Side-chain swaps in a minibinder for a Streptomyces protein

The target is a UDP binding domain-containing protein from an unclassified Streptomyces.

Target sequence: MVDLAREQVGGNLGGQRITIWGAAFKPDTDDIRDSPALVVAQRLHELGASVTVTDPQALDNARKLHPELDYVDDPIAAVQDADLLLHLTEWPQFSHVDPHRLAARTAIPRVVDGRGTLDPVTWREAGWTFCVLGRP

Starting binder, the first template for swaps: SDEILDRVLARVRARARRDGMDPAFAITLGIIVYAFDYEEYGEELDEDYFQEAAREELDELREAEERARQ

Predicted starting complex, target first:
Amino acid sequence: MVDLAREQVGGNLGGQRITIWGAAFKPDTDDIRDSPALVVAQRLHELGASVTVTDPQALDNARKLHPELDYVDDPIAAVQDADLLLHLTEWPQFSHVDPHRLAARTAIPRVVDGRGTLDPVTWREAGWTFCVLGRP
Amino acid sequence: SDEILDRVLARVRARARRDGMDPAFAITLGIIVYAFDYEEYGEELDEDYFQEAAREELDELREAEERARQ
């Protein structure tokens, strides 16, 4: 099978720095099997994005499977200079992060909540462009 | 399949240009929709379903961008 990045003339997302909060398929596990967060991470990387992944438990497993991505333990440090934040595994640790502190670290404070567990009012008041996925 | 994703992303990109949405944000939403629906339903979902799901999320993005400008 031909590599999708080659077929799409890679670089559709060149220059984009995207941070993903989540690697496990659900909270409280290091299991990455069938994780939509890692499917997203892989596809964004194939399109030329610089992808950084953080997760409280699953980073060792994710790194073994996708060594081409960047991994950061601290979810606040992970968004340094990010153009877009994707919340894709609903760990309680992520919902406790102060969105004001987080916005100050990003290049552009834009977030997609793929799991519907972040508070839109709080994040918008902190200056984020906030989009929630309606069909988790 | 990868072919379905390619066609969905082509429409997403075209819509983003027509509506003045950021294409990187729009493409990323299309990928999230694909990954979440593909993971749940597998290869049996047809392209029309993915196109409609992506369209709905792009509507949400346009609303989010409009709120941020206000």

All structures and outcomes here are model predictions, untested by experiment.

What is the binding verdict on R13N? The binder's R13, in helix 1, rests against the target's loop residue N12.

Result: Unfavorable, with weaker predicted binding. The asparagine meets target G10 instead, the binder shifts, and its F36 and E57 lose target L133. Arginine's reach may help hold the binder in position.

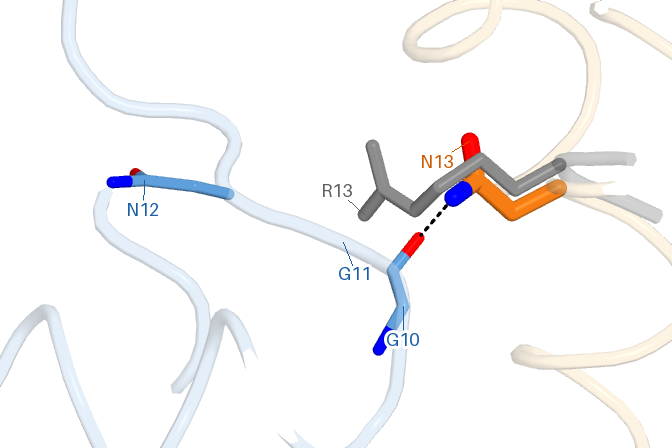
R13N near target G10, G11 and N12, with the old side chain gray, the new one orange and target residues blue. The close-ups each come from a single predicted structure, whose polar contacts are dashed; only those that persist from model to model count as bonds in the text.

Where does a design with I27W and E57I land relative to the template? Binder I27, in helix 2, touches target L13; E57, in helix 3, touches target L133 and hydrogen-bonds to the G134 backbone.

Result: Far below it in predicted binding. No reliable bound structure emerges. Tryptophan may be too bulky, and isoleucine's side chain cannot hydrogen-bond, but their effects cannot be separated.

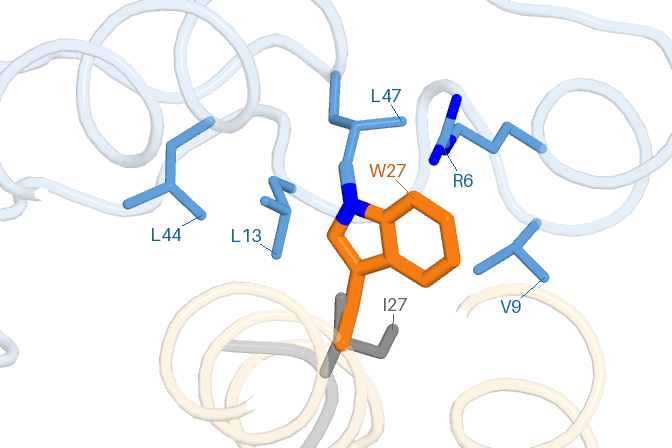
I27W with target R6, V9, L13, L44 and L47.

What happens to binding with Y49W and L61V? In binder helix 3, Y49 has no lasting target contact and L61 grazes target C131.

Result: Predicted binding gets weaker. Neither new residue holds a contact, and the binder shifts, losing its hydrogen bond to target G134 and its touch on T129. Either swap might disturb how helix 3 sits.

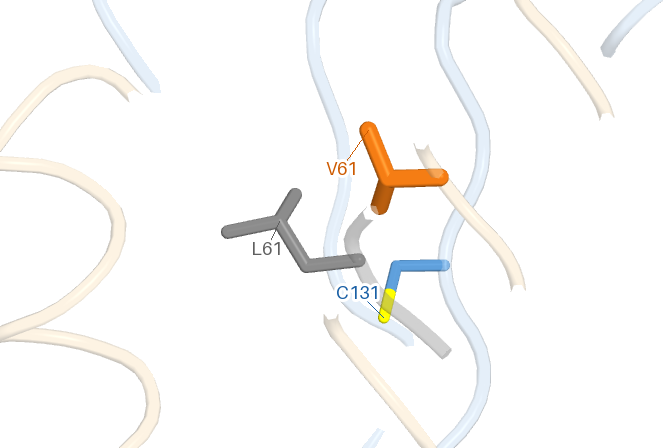
L61V beside target C131.

How do E56W and E57L affect recognition of the target? Binder E56 makes no consistent contact, while E57 meets target L133 and G134.

Result: Predicted recognition suffers badly. Both new side chains touch target L133, and the tryptophan reaches G134, but leucine cannot keep the hydrogen bond. The added nonpolar contact may be a poor substitute for it.

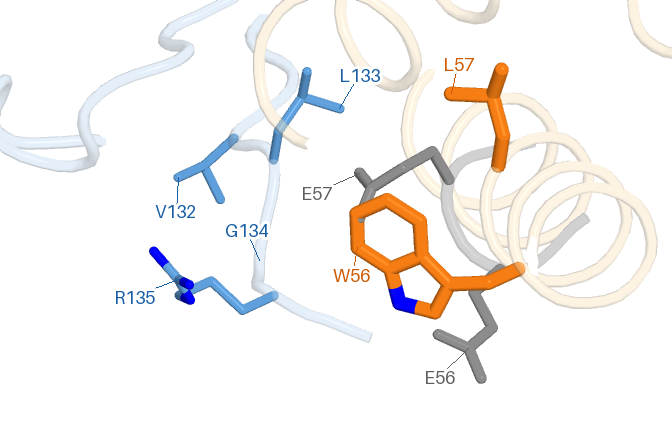
E56W and E57L along target V132 to R135.

What is the verdict on F25M with E56R? Binder F25, in helix 2, lies against the target's strand residues L84, R110 and V112; E56 has no regular partner.

Result: Indifferent, with no real change in predicted binding, so the template stays. Methionine keeps target L84 and V112 but not R110, and the arginine finds no partner. A flexible hydrophobic chain seems able to replace the ring.

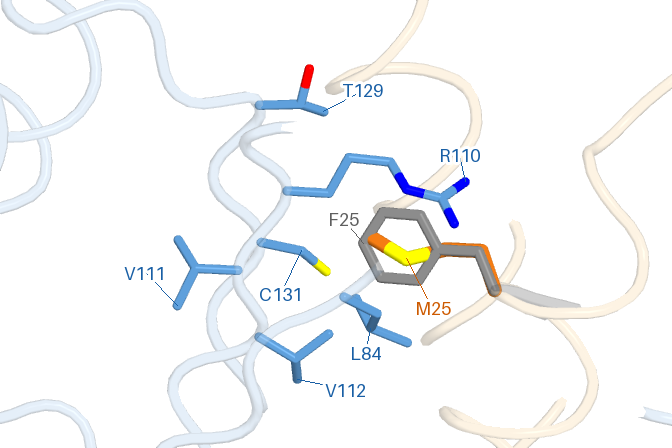
F25M among target residues including L84, R110 and V112.

Where does a design with A35F and E57Y land? Binder A35, in helix 2, touches V39 on a target helix, and E57 holds target L133 and G134.

Result: Far below the template in predicted binding. Tyrosine preserves both links, and phenylalanine adds target V40 and R43, but binder I32 loses V40. The ring at 35 may crowd its neighbor, though tyrosine could also be responsible.

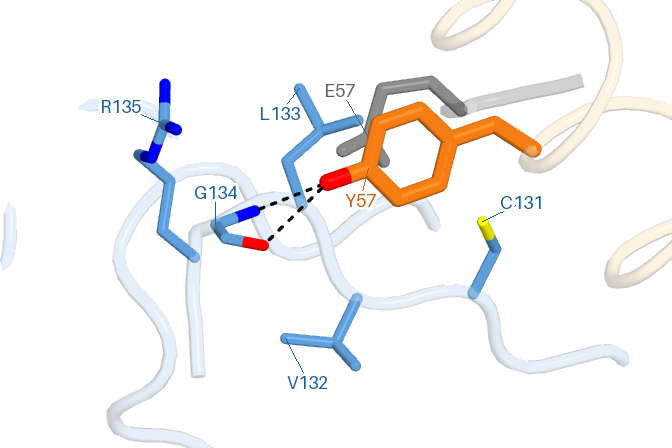
E57Y near target L133 and G134.

What happens if we go with D37W and L61R? Binder D37, in helix 2, skims target R135, and L61 skims C131.

Result: Predicted binding gets much weaker. Tryptophan reaches target P136, arginine makes no lasting contact, and the binder moves, parting its F36 from target L133. Bulk at 37 or charge at 61 could be unseating it.

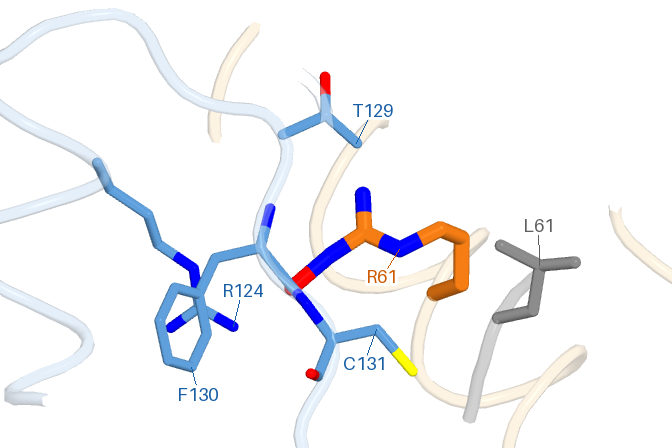
L61R with target R124, T129, F130 and C131.

How does R67L affect recognition? Binder R67, late in helix 3, lies against target R124, bringing positive charges together.

Result: Predicted recognition improves, and this design becomes the template. Leucine still touches target R124, so the likely benefit is removing repulsion while keeping the packing.

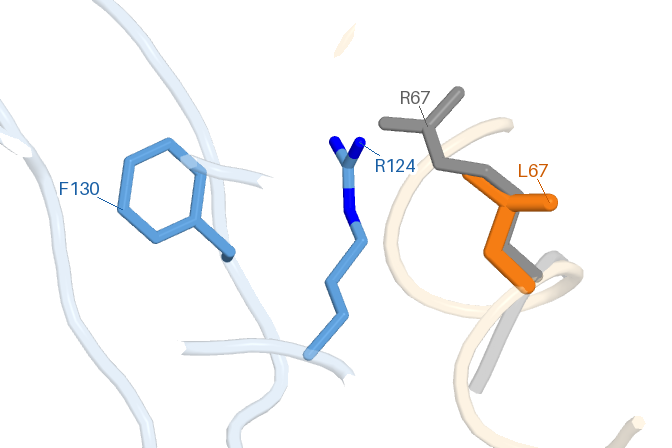
R67L beside target R124 and F130.

What is the verdict on R13N in this template? Binder R13 now rests against target G11.

Result: Strongly unfavorable, with much weaker predicted binding. Asparagine touches target V9 and hydrogen-bonds to N12, but the binder shifts and its E57 again loses target L133 and G134. The local hydrogen bond apparently cannot make up for that displacement.

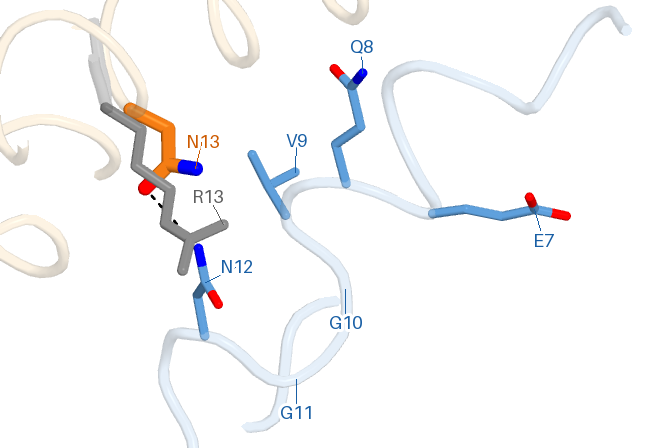
R13N along the target stretch from E7 to N12.

Where does the D2N design land? Binder D2, at the start of helix 1, forms a salt bridge with target R43.

Result: On par in predicted binding, and the template is unchanged. The neutral asparagine has no lasting contact. A salt bridge so near the chain's end may contribute little.

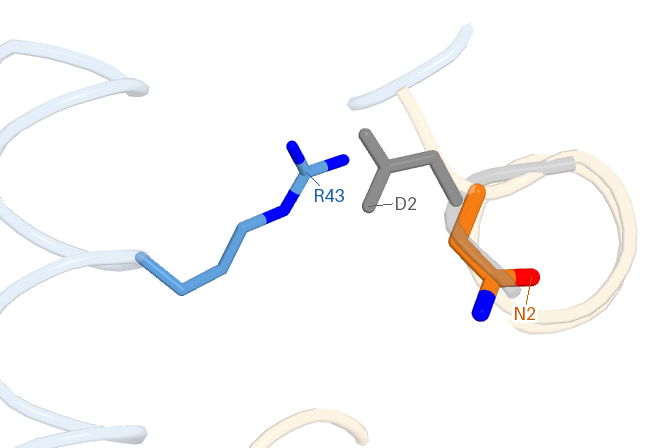
D2N and target R43.

What happens with L5E and D37G? Binder L5, in helix 1, leans on target R43, while D37 has no persistent contact in this template.

Result: Predicted binding improves, and both swaps join R67L in the template. Glutamate keeps the packing against target R43 and adds a salt bridge; binder D6 also pairs with R43 as D2 lets go. Glycine holds no target contact, though binder F36 next door gains target V40. Charge pairing is a plausible cause, but neither swap is tried alone.

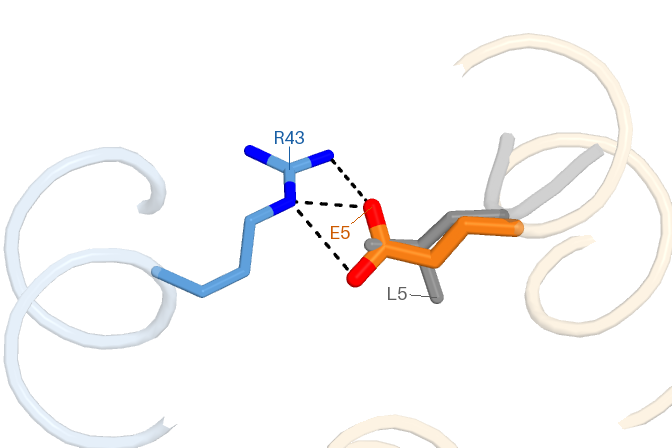
L5E beside target R43.

How does E39H affect recognition? Binder E39, in helix 2, touches target P36 and V39 and sits near the like-charged D34.

Result: Predicted recognition looks essentially the same, so E39 stays. Histidine touches target D34 and P36 and hydrogen-bonds to the D34 backbone, but loses V39. These gains and losses may cancel.

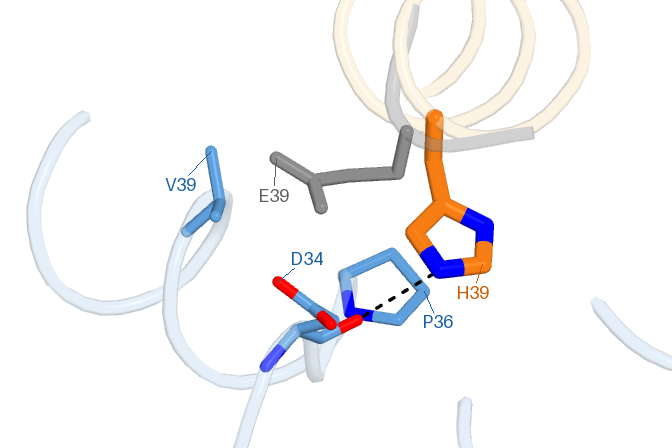
E39H with target D34, P36 and V39.

What is the verdict on F25M with T28A? In binder helix 2, F25 meets target L84, R110, V112 and C131, and T28 nestles against L44, L84 and L86.

Result: Strongly unfavorable, with much weaker predicted binding. Alanine retains only target L86, while methionine trades V112 and C131 for T129. Since F25M was tolerated in an earlier pairing, a gap left by shrinking T28 is the likelier cause.

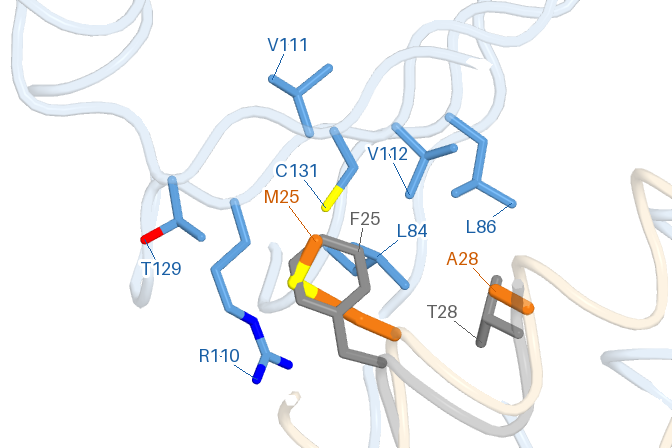
F25M and T28A among target residues including L84, L86, R110 and V112.

Where does a design with E5Q and E65T land? Binder E5 is salt-bridged to target R43, and E65, in helix 3, brushes target T129.

Result: Far below the template in predicted binding. Glutamine only grazes R43, threonine has no stable contact, and the binder shifts, its F36 losing target V40 and L133. The missing charge at 5 may matter, though E65T could contribute.

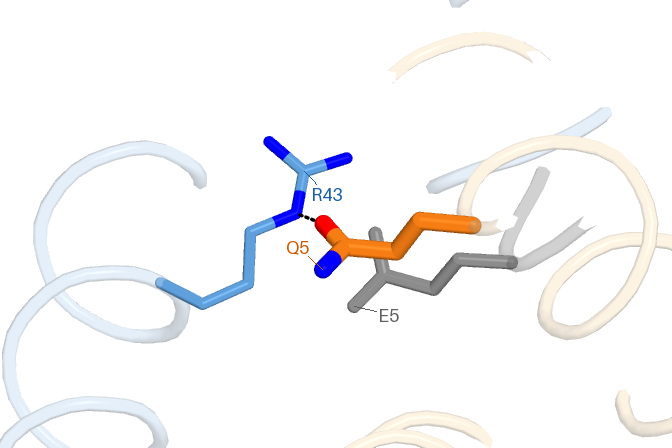
E5Q and target R43.

What happens with A35L and L61Y? Binder A35 touches target V39, and L61 now sits against target C131.

Result: Predicted binding gets much weaker. Leucine adds target V40 and R43, while tyrosine adds T129 and a hydrogen bond to R110. However, binder D6 loses its salt bridge to R43, and binder F25 loses C131. Either larger side chain may be displacing established contacts.

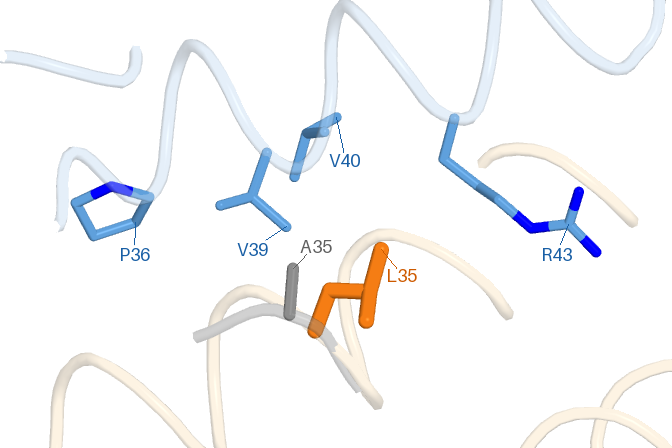
A35L near target P36, V39, V40 and R43.

How do L61K and A64G affect recognition? In binder helix 3, L61 meets target C131, and A64 lightly brushes target T129, F130 and C131.

Result: Predicted recognition suffers badly. Neither replacement keeps a contact, and the binder shifts. Lysine may suit this largely nonpolar spot poorly, and glycine may loosen the helix.

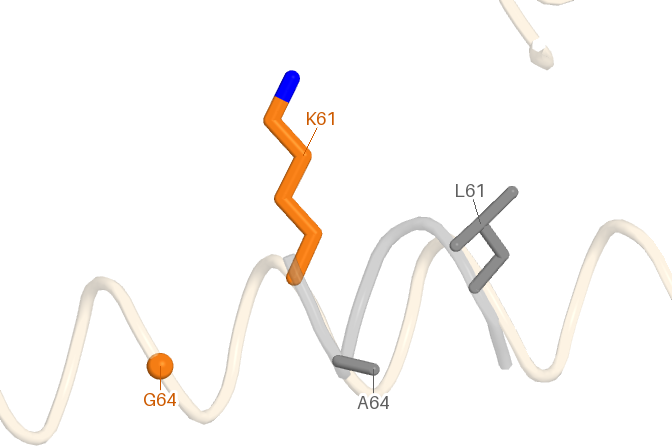
L61K and A64G, with the old binder overlaid on the new pose and no target residue near enough to draw.

What is the verdict on E5Q with F36M? Binder E5 pairs with target R43, and F36, in helix 2, fits among target P36, V40, L88, R115 and L133.

Result: Strongly unfavorable, with much weaker predicted binding. Glutamine offers R43 a hydrogen bond in place of the salt bridge, and methionine loses target V40 and L88. Lost charge, thinner packing or both could explain the drop.

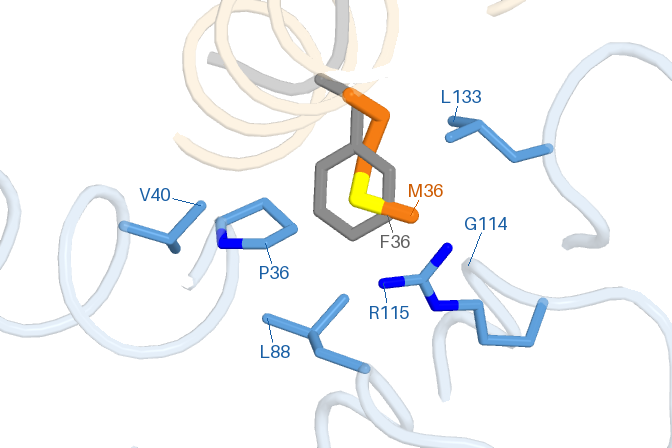
F36M among target P36, V40, L88, G114, R115 and L133.

The best design overall carries L5E, D37G and R67L, and is predicted to bind better than the start, with a confidently modelled interface.

Final binder: SDEIEDRVLARVRARARRDGMDPAFAITLGIIVYAFGYEEYGEELDEDYFQEAAREELDELREAEELARQ

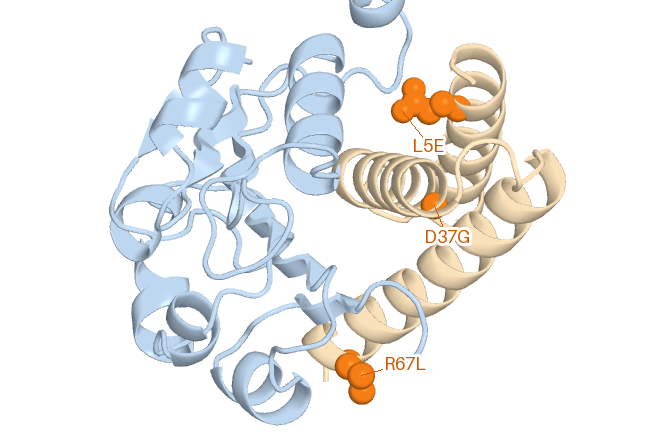
The final complex, with the target pale blue, the binder pale orange and side chains that differ from the start as orange spheres.

The predictions favor a largely hydrophobic face on binder helix 2, where F25, I27, T28, L29, I31, I32 and F36 cover target L13, V40, L44, L84, L86, L88, V112 and L133. Methionine can be tolerated at 25, but the outcomes support keeping threonine at 28, a small residue at 35 and phenylalanine at 36, although these positions change only in paired swaps.

Around that core, the models favor acidic binder residues at 5 and 6 facing target R43, arginine at 13, and uncharged leucine at 67 against target R124. Binder D22 pairs with target R110 but is never varied. Binder E57 and L61 also look worth keeping, as every design replacing either fares worse, always with a second swap present. Positions 2 and 39 appear more forgiving. The predictions argue against asparagine at 13, positive charge beside target R124, and bulky additions that gain contacts at the expense of existing ones.